The target was a molybdate transport system regulatory protein from Pseudomonadota, possibly a single domain of the full protein. Its binding site combined a strand near the N-terminus, along which charged and hydrophobic side chains alternate, with a largely hydrophobic helical surface near the C-terminus.

Target sequence: MHRLDLKIRLHCGADIAIGPGKADLLEAIRQTGSISAAARSLGMSYRRAWLLVETMNRCFKEPLVTTLAGGRHGGGTQLTEVGVHVLRRYRDLCDQALAAVQDGLDDLGALLADPTR

The starting design was a 64-residue minibinder that paired its first strand with the target strand and laid its helix against the helical surface.

Starting sequence: EEEPKMRLEIELKDDEGNTFTAFLNIYKDGTPTVSEMKFKPKSGKSEAFLKLFLLVLKAIKMEF

The predicted pose of the binder on its target:
């Protein structure tokens, strides 16, 4: 089985609404409760992480990330319910698409004639 | 009235460095329409493009 790297990006006009990097950022925010900690864990600057969050929040009808004053973790940054749903569905889509592509490529590749023939 | 519901960019890269990129418009019924394709062969095999393209289309239809 060949190793494939699959990247899917959903476009919002000239912006990317969600893709591999933004999905990783959402996951890191979910686990840490902080944009700053999430950015550090991913090796990106806080400014870049904040801009990616701002872009995602503009691209969807409801924000994916919000700041809760005195909420669950006392003013931390959290995914909204929509944000959790978008992250989960995006990752499920990518996993299923990759599996289907990999499986089909192995089958069809075994049937293809050698191009040097 | 005929705007796509989604615009997708799909990039596949294999272990040999062959890269296939497709840009797709997905309409309300889930049917994809390809708007642009790019293929960067590394191994020099031209058939890899068609193979990857057909697999991507099949996989997307099965997911949508």
């Amino acid at each position: 089985m060949h190793r494939l790297d699959l990247k899917i990006r959903l476009h919002c006009g000239a912006d990317i609404a969600i893709g591999p990097g933004k999905a990783d950022l959402l996951e890191a925010i979910r686990q840490t409760g902080s944009i700053s900690a999430a950015a550090r864990s991913l090796g990106m600057s806080y400014r870049r992480a904040w801009l990616l969050v701002e872009t995602m929040n503009r691209c969807f009808k409801e924000p994916l990330v919000t700041t809760l004053a005195g909420g669950r973790h006392g003013g931390g940054t959290q995914l909204t319910e929509v944000g959790v749903h978008v992250l989960r569905r995006y990752r499920d889509l990518c996993d299923q698409a990759l599996a289907a592509v990999q499986d089909g490529l192995d089958d069809l590749g075994a049937l293809l004639a050698d191009p040097t023939r | 009235e005929e705007e796509p519901k989604m615009r997708l960019e799909i990039e596949l890269k294999d272990d040999e460095g062959n890269t296939f990129t497709a840009f797709l418009n997905i309409y309300k019924d889930g049917t994809p329409t390809v708007s642009e394709m790019k293929f960067k062969p590394k191994s020099g095999k031209s058939e890899a493009f068609l193979k990857l393209f057909l697999l991507v289309l099949k996989a997307i239809k099965m997911e949508f």

All structures and outcomes described here were computed, and none was measured in an assay. Each step applied one or more swaps to the current lead, the best binder up to that point.

## Step 1: L8V + D15E

Carrying L8V + D15E, the binder was essentially unchanged in predicted binding, and the starting design remained the lead. On the first strand, Val8 met target Leu10 as leucine had. In the following loop, Glu15 formed a salt bridge and a backbone hydrogen bond with target Arg3, which aspartate had only grazed, yet the pair brought no net benefit.

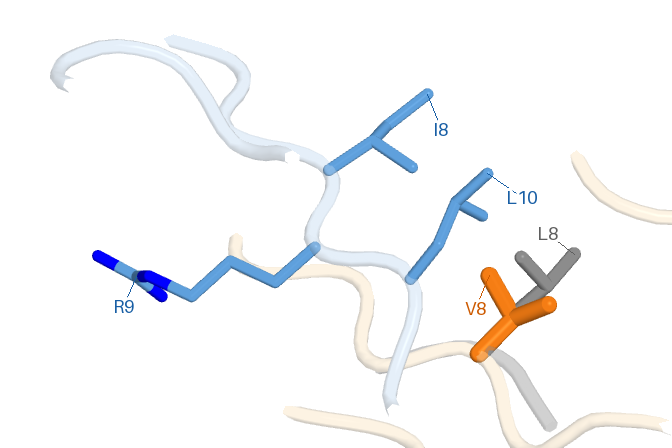
L8V beside target Ile8, Arg9 and Leu10, with the old side chain in gray, the new one in orange and target residues in blue. The close-ups each come from a single predicted structure, whose polar contacts are dashed; the text goes by what most predictions agree on, which may be fewer bonds.

## Step 2: M6L + I10L + K13E + L52F

The M6L + I10L + K13E + L52F variant was expected to bind about as tightly as the current lead and was not retained. Binder Leu10 settled against target Ile8, and helical Phe52 reached beyond target Leu105 to Leu108 and Leu112. However, binder Leu6 drew away from target Leu10, and Glu13 brought a negative charge near target Asp5. Gains and losses may have cancelled.

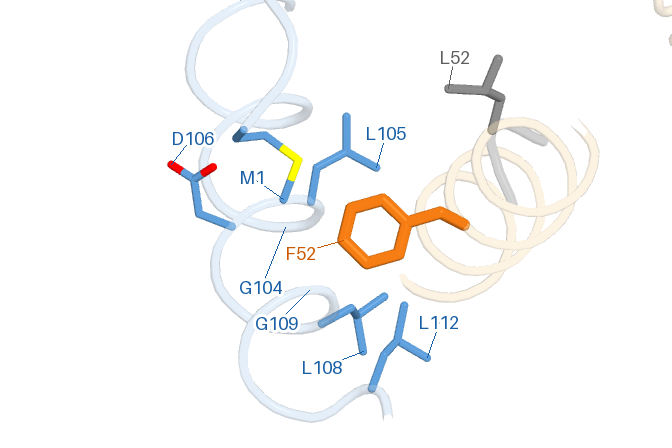
L52F near target Leu105, Leu108 and Leu112, with the old binder superimposed on the new pose.

## Step 3: E9A

The prediction for E9A was a large loss in affinity. On the first strand, binder Glu9 had made a salt bridge with target Arg9 and a hydrogen bond to target His11. With alanine there, the binder could not be placed reliably. Since alanine can still pair through its backbone, the glutamate side chain was probably an important anchor.

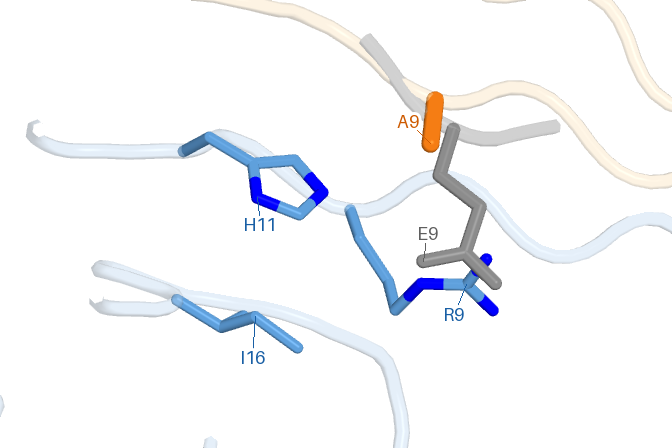
E9A with target Arg9, His11 and Ile16.

## Step 4: V56I

With V56I, the binder was improved in predicted binding and became the current lead. Val56, on the binder helix, had scarcely reached target Val101, whereas isoleucine rested against both Ala97 and Val101. Binder Leu52 also gained contact with target Leu108. The extra carbon probably filled a small hydrophobic gap between the helices.

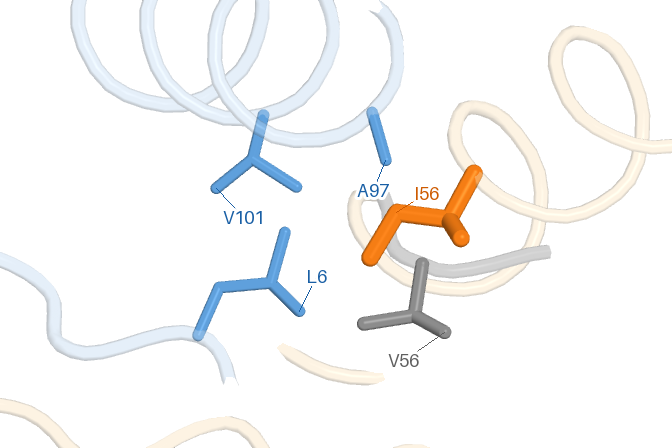
V56I with target Leu6, Ala97 and Val101.

## Step 5: L8E + I10V + E11D + I60S

The L8E + I10V + E11D + I60S variant was expected to bind far more weakly than the current lead, and it yielded no dependable pose. Binder Leu8 and Ile60, which had covered target Leu10 and Leu93 respectively, both became polar. Binder Ile10 was shortened, as was Glu11, a salt-bridge partner of target Arg9. Lost hydrophobic packing was a plausible cause, although no swap was isolated.

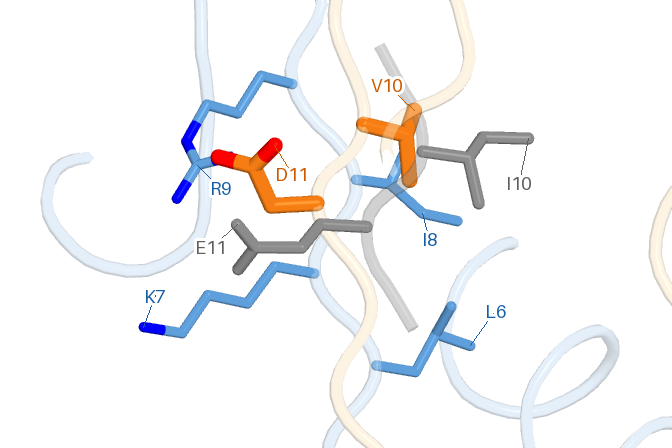
E11D + I10V along target Leu6 to Arg9, with the variant superimposed on the earlier pose.

## Step 6: L12E + A48Q

For L12E + A48Q, the computed result was a steep fall in affinity. Binder Leu12 had lain against target Leu4 and Leu6, while helical Ala48 only brushed target Leu108. The variant's placement was too uncertain to interpret, but a carboxylate between two leucines would be costly to bury, making L12E the likelier cause.

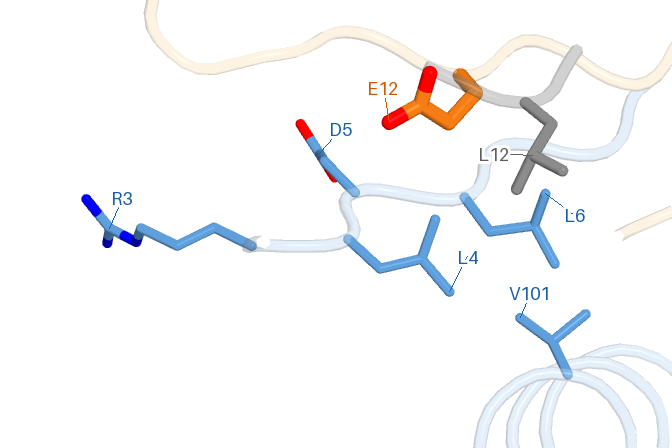
L12E with target Leu4, Asp5, Leu6 and Val101.

## Step 7: L55F

Carrying L55F, the binder was impaired in modelled binding relative to the current lead. Helical Leu55 had contacted target Ala100, and the phenyl ring lay instead against target Gly104 and Leu108. Both side chains are hydrophobic, so the loss may have reflected a poorer fit of the larger, rigid ring.

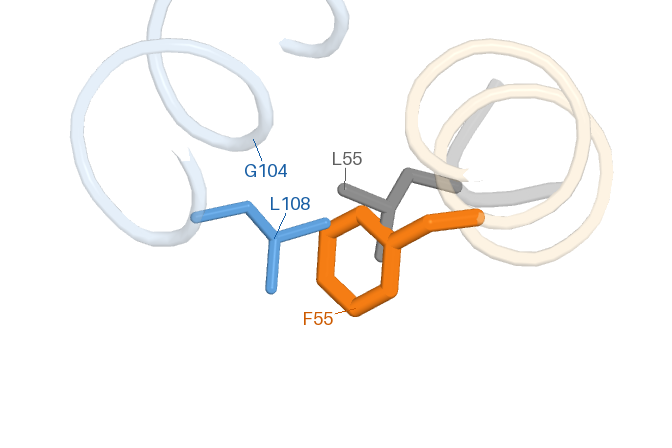
L55F near target Gly104 and Leu108, with the old binder superimposed on the new pose.

## Step 8: D14N + L55K

The D14N + L55K variant was expected to bind more weakly than the current lead. Binder residue 14 remained at the fringe of target Arg3 and Leu4. Lys55 touched target Ala100 and Gly104 and formed a salt bridge with Asp103, while binder Leu52 lost target Leu108. The new charge pair may not have repaid the loss of leucine's hydrophobic surface, though D14N could also have contributed.

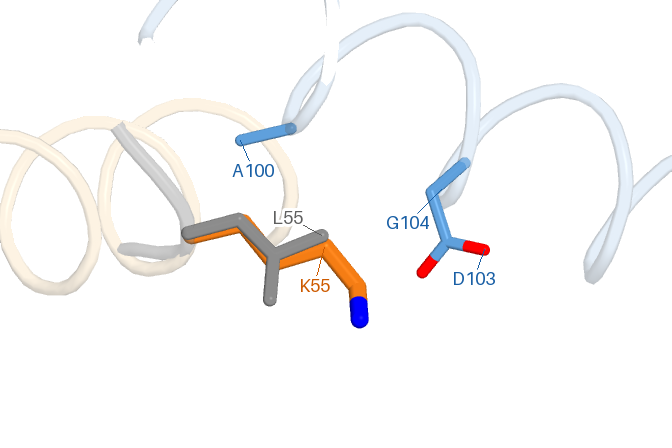
L55K with target Ala100, Asp103 and Gly104.

## Step 9: L12F

The prediction for L12F was a loss in affinity. Binder Phe12 kept target Leu4 but exchanged Leu6 for Val101, and the salt bridge from binder Glu63 to target Arg89 disappeared. Hydrophobicity alone seemed insufficient at this strand position, where leucine probably had the better shape.

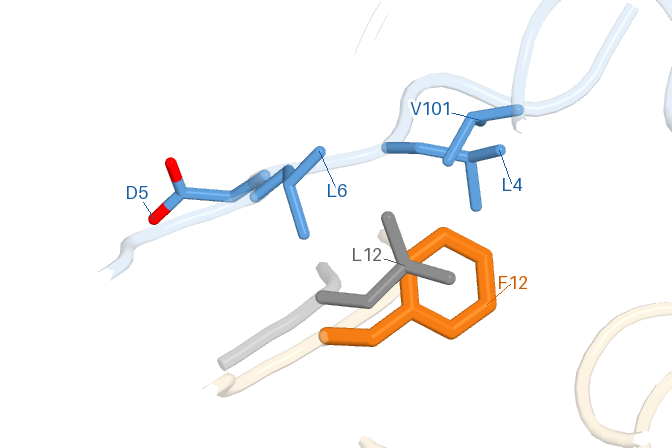
L12F with target Leu4, Leu6 and Val101.

## Step 10: K45W + I56V

With K45W + I56V, the binder was severely impaired in predicted binding. The pose shifted, Val56 did not maintain isoleucine's contacts with target Ala97 and Val101, and binder Leu52 lost target Val101 and Gly104. Trp45, replacing a loop lysine that had grazed target His2, found no stable partner. Undoing V56I probably explained part of the loss, but its greater size suggested a role for tryptophan too.

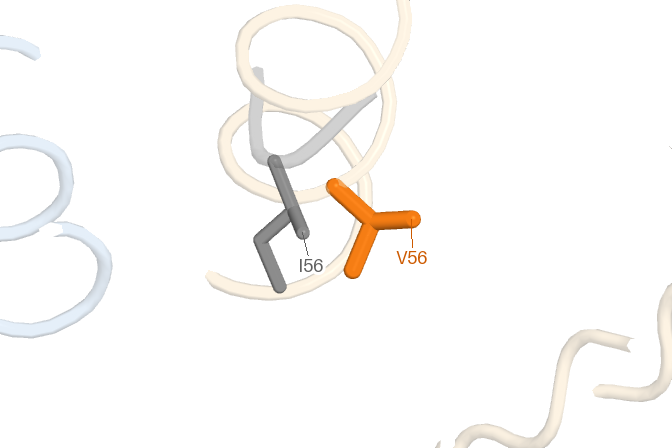
I56V, with the old binder superimposed on the new pose and no target residue near enough to be drawn.

## Step 11: L12R + D15T + E16K + I60F

The L12R + D15T + E16K + I60F variant was expected to bind far more weakly than the current lead, and no trustworthy pose emerged. Arg12 introduced charge where leucine had met target Leu4 and Leu6, and Phe60 added bulk where isoleucine had met target Leu93. Both loop acids had contacted target His2. The result echoed step 6, again without isolating position 12.

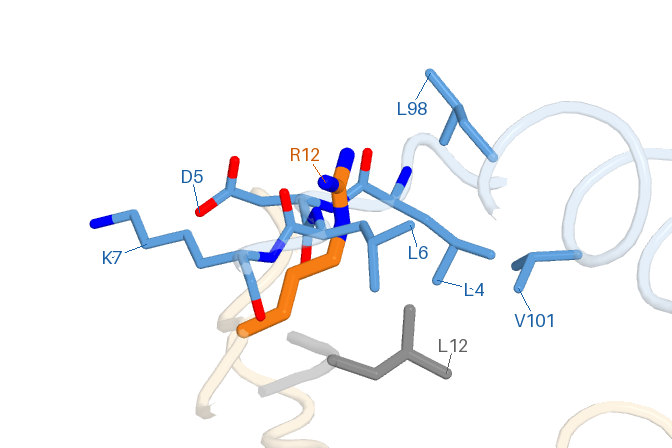
L12R near target Leu4, Leu6, Leu98 and Val101, with the variant superimposed on the earlier pose.

## Step 12: D14N + E63L

For D14N + E63L, the computed result was a gain in affinity, and both swaps were carried forward. At the end of the binder helix, Leu63 gave up glutamate's polar bonds to target Arg89 and Gln96 but stayed against Leu93 and Gln96. Binder Ile10, Glu11 and Phe23 gained packing with target Ile8, Lys7 and His11, respectively. Asn14 remained peripheral, so a better hydrophobic match at position 63 was the more plausible explanation, though E63L was never tested alone.

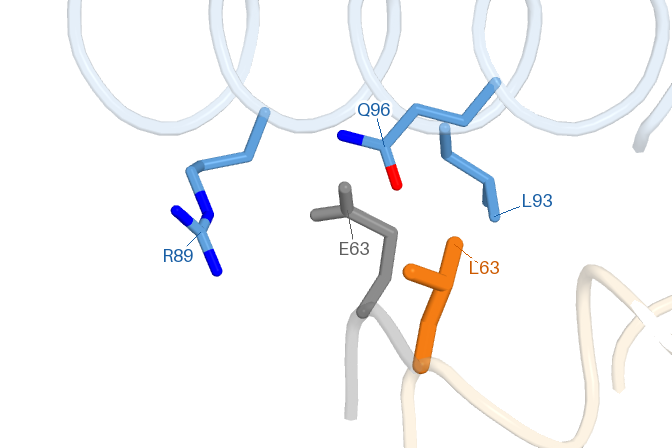
E63L with target Arg89, Leu93 and Gln96.

## Step 13: E16L

Carrying E16L, the binder was improved in modelled binding and became the current lead. Loop residue Glu16 had only skimmed target His2, and leucine made no persistent contact. Although binder Ala48 now reached target Leu112, the contacts did not clearly explain the gain.

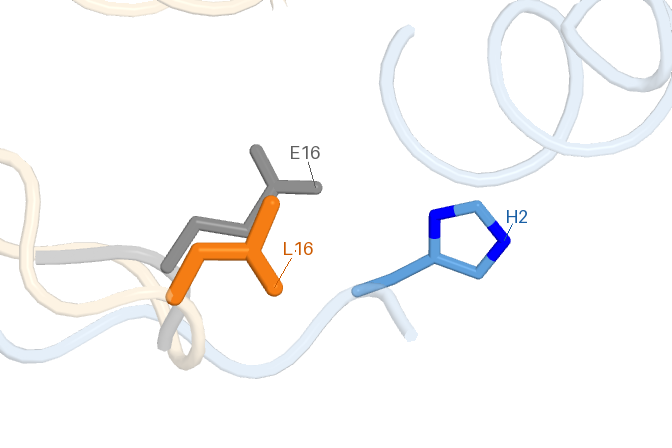
E16L beside target His2.

## Step 14: L8I + E9K + L12V + K13R

The L8I + E9K + L12V + K13R variant was expected to bind much more weakly than the current lead. Binder Ile8 and Arg13 preserved their predecessors' contacts, while Val12 lost target Leu6. Lys9 kept its backbone pairing but lost the side-chain interactions with target Arg9 and His11. Given step 3, this charge reversal was probably a major contributor.

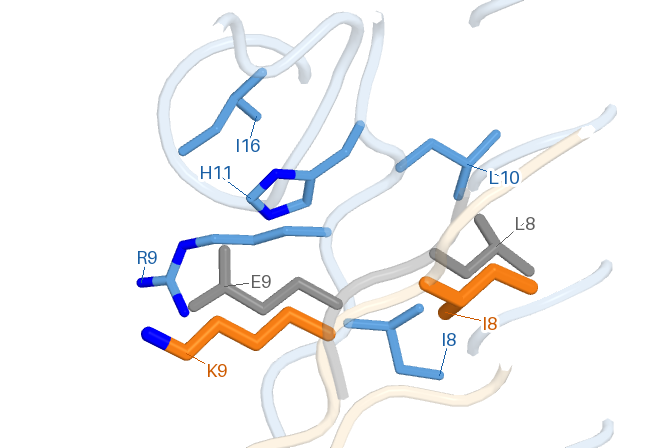
E9K + L8I with target Arg9, Leu10 and His11.

## Step 15: F23A

The prediction for F23A was a large loss in affinity. Phe23, on the binder's second strand, had leaned on target His11, a contact alanine did not sustain. Binder Ile10 and Ala48 also lost target Ile8 and Leu112, respectively, suggesting that the ring helped support the wider binding surface.

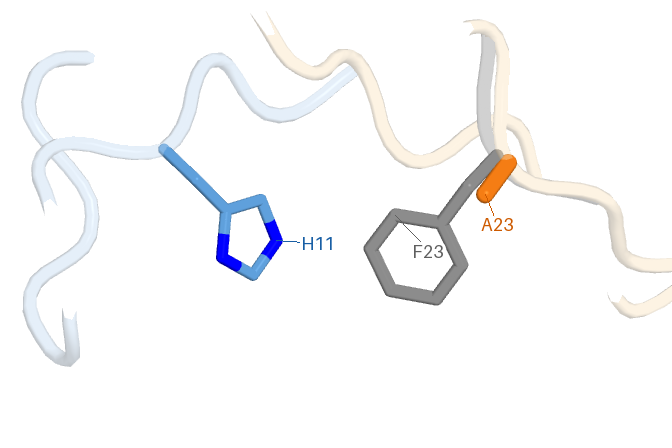
F23A beside target His11.

## Step 16: L8M + E11I + L12F + D15W

With L8M + E11I + L12F + D15W, the binder was impaired in predicted binding. Met8 contacted target Ile8 instead of Leu10, Phe12 retained target Leu4 and Leu6, and Trp15 spread across target His2 to Leu4. Ile11 touched target Lys7 and Arg9 but could not form glutamate's salt bridge. That loss, together with the previously unfavorable L12F, may have outweighed any added packing.

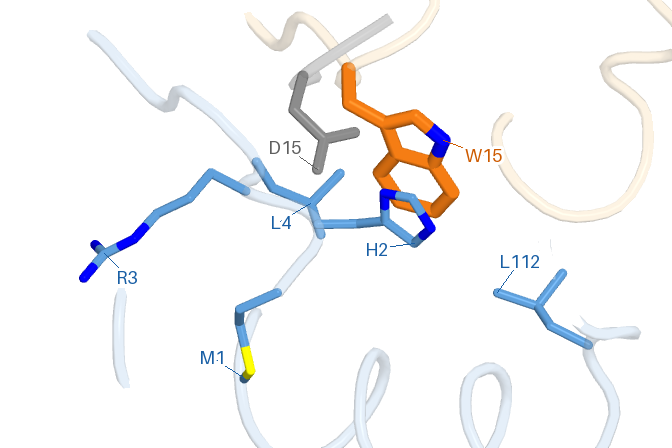
D15W with target Met1, His2, Arg3 and Leu4.

## Step 17: L12R + D15W + L52Y + L63R

The L12R + D15W + L52Y + L63R variant was expected to bind far more weakly than the current lead, and its position on the target was unresolved. Three interface leucines became charged or more polar, including binder Leu52, which had nestled among target Leu4, Leu105 and Leu108. Tryptophan also replaced the aspartate beside target Arg3. Disrupted hydrophobic packing was likely, but no single swap could be blamed.

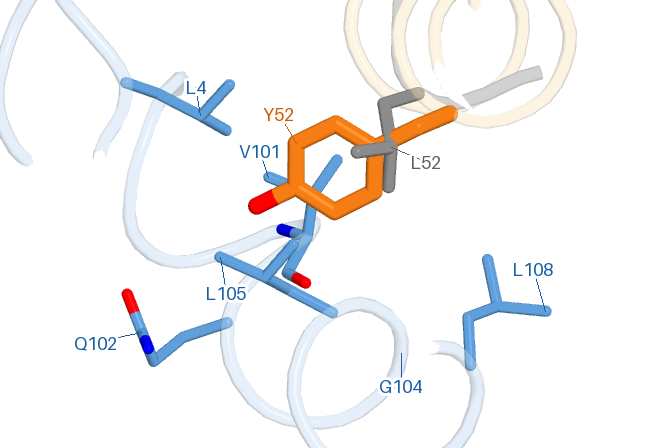
L52Y near target Leu4, Leu105 and Leu108, with the variant superimposed on the earlier pose.

## Step 18: R7K + L8F + K45F + F64V

For R7K + L8F + K45F + F64V, the computed result was a gain in affinity, and all four swaps were kept. Lys7 preserved the backbone bond to target His11, Phe8 stayed on target Leu10, and loop residue 45 still lacked a steady partner. Terminal Val64, unlike the phenylalanine in the preceding lead, met target Leu93, and binder Ile60 gained target Ile8. Closer hydrophobic packing may have been responsible, though the credit could not be divided.

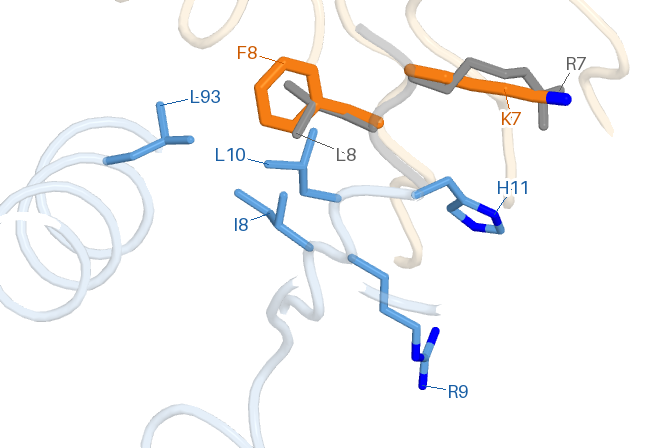
L8F + R7K with target Ile8, Leu10, His11 and Leu93.

## The resulting design

The best design came from step 18 and was predicted to bind far better than the starting one. It carried R7K + L8F + D14N + E16L + K45F + V56I + E63L + F64V, and its interface was modelled with confidence.

Final sequence: EEEPKMKFEIELKNDLGNTFTAFLNIYKDGTPTVSEMKFKPKSGFSEAFLKLFLLILKAIKMLV

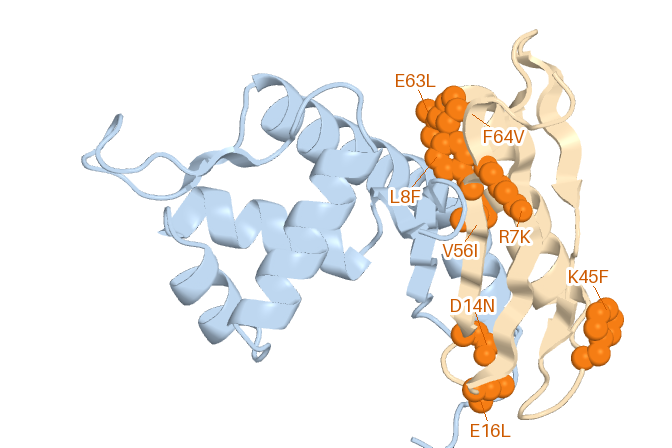
The final complex, with the target in pale blue, the binder in pale orange and side chains that differ from the start as orange spheres.

The predictions favored a binder strand paired with the target backbone from Asp5 to His11, with side chains matched to its alternating chemistry. On the polar face, they favored glutamate at binder position 9 for target Arg9 and His11, a phenyl ring at 23 and, less certainly, glutamate at 11. On the hydrophobic face, they favored leucine at 12, while position 8 accommodated valine, leucine or phenylalanine.

Along the binder helix, the preference was for aliphatic residues: isoleucine at 56 against target Val101, leucine at 55 and, on evidence from combined swaps only, Leu52, Ile60 and Leu63. Leucine was also preferred to glutamate at loop position 16. The predictions argued against removing the acid at 9 or the ring at 23, and against phenylalanine at 12 or 55. Every variant with a charge at 12 or 55 also fared worse, even when it gained a salt bridge.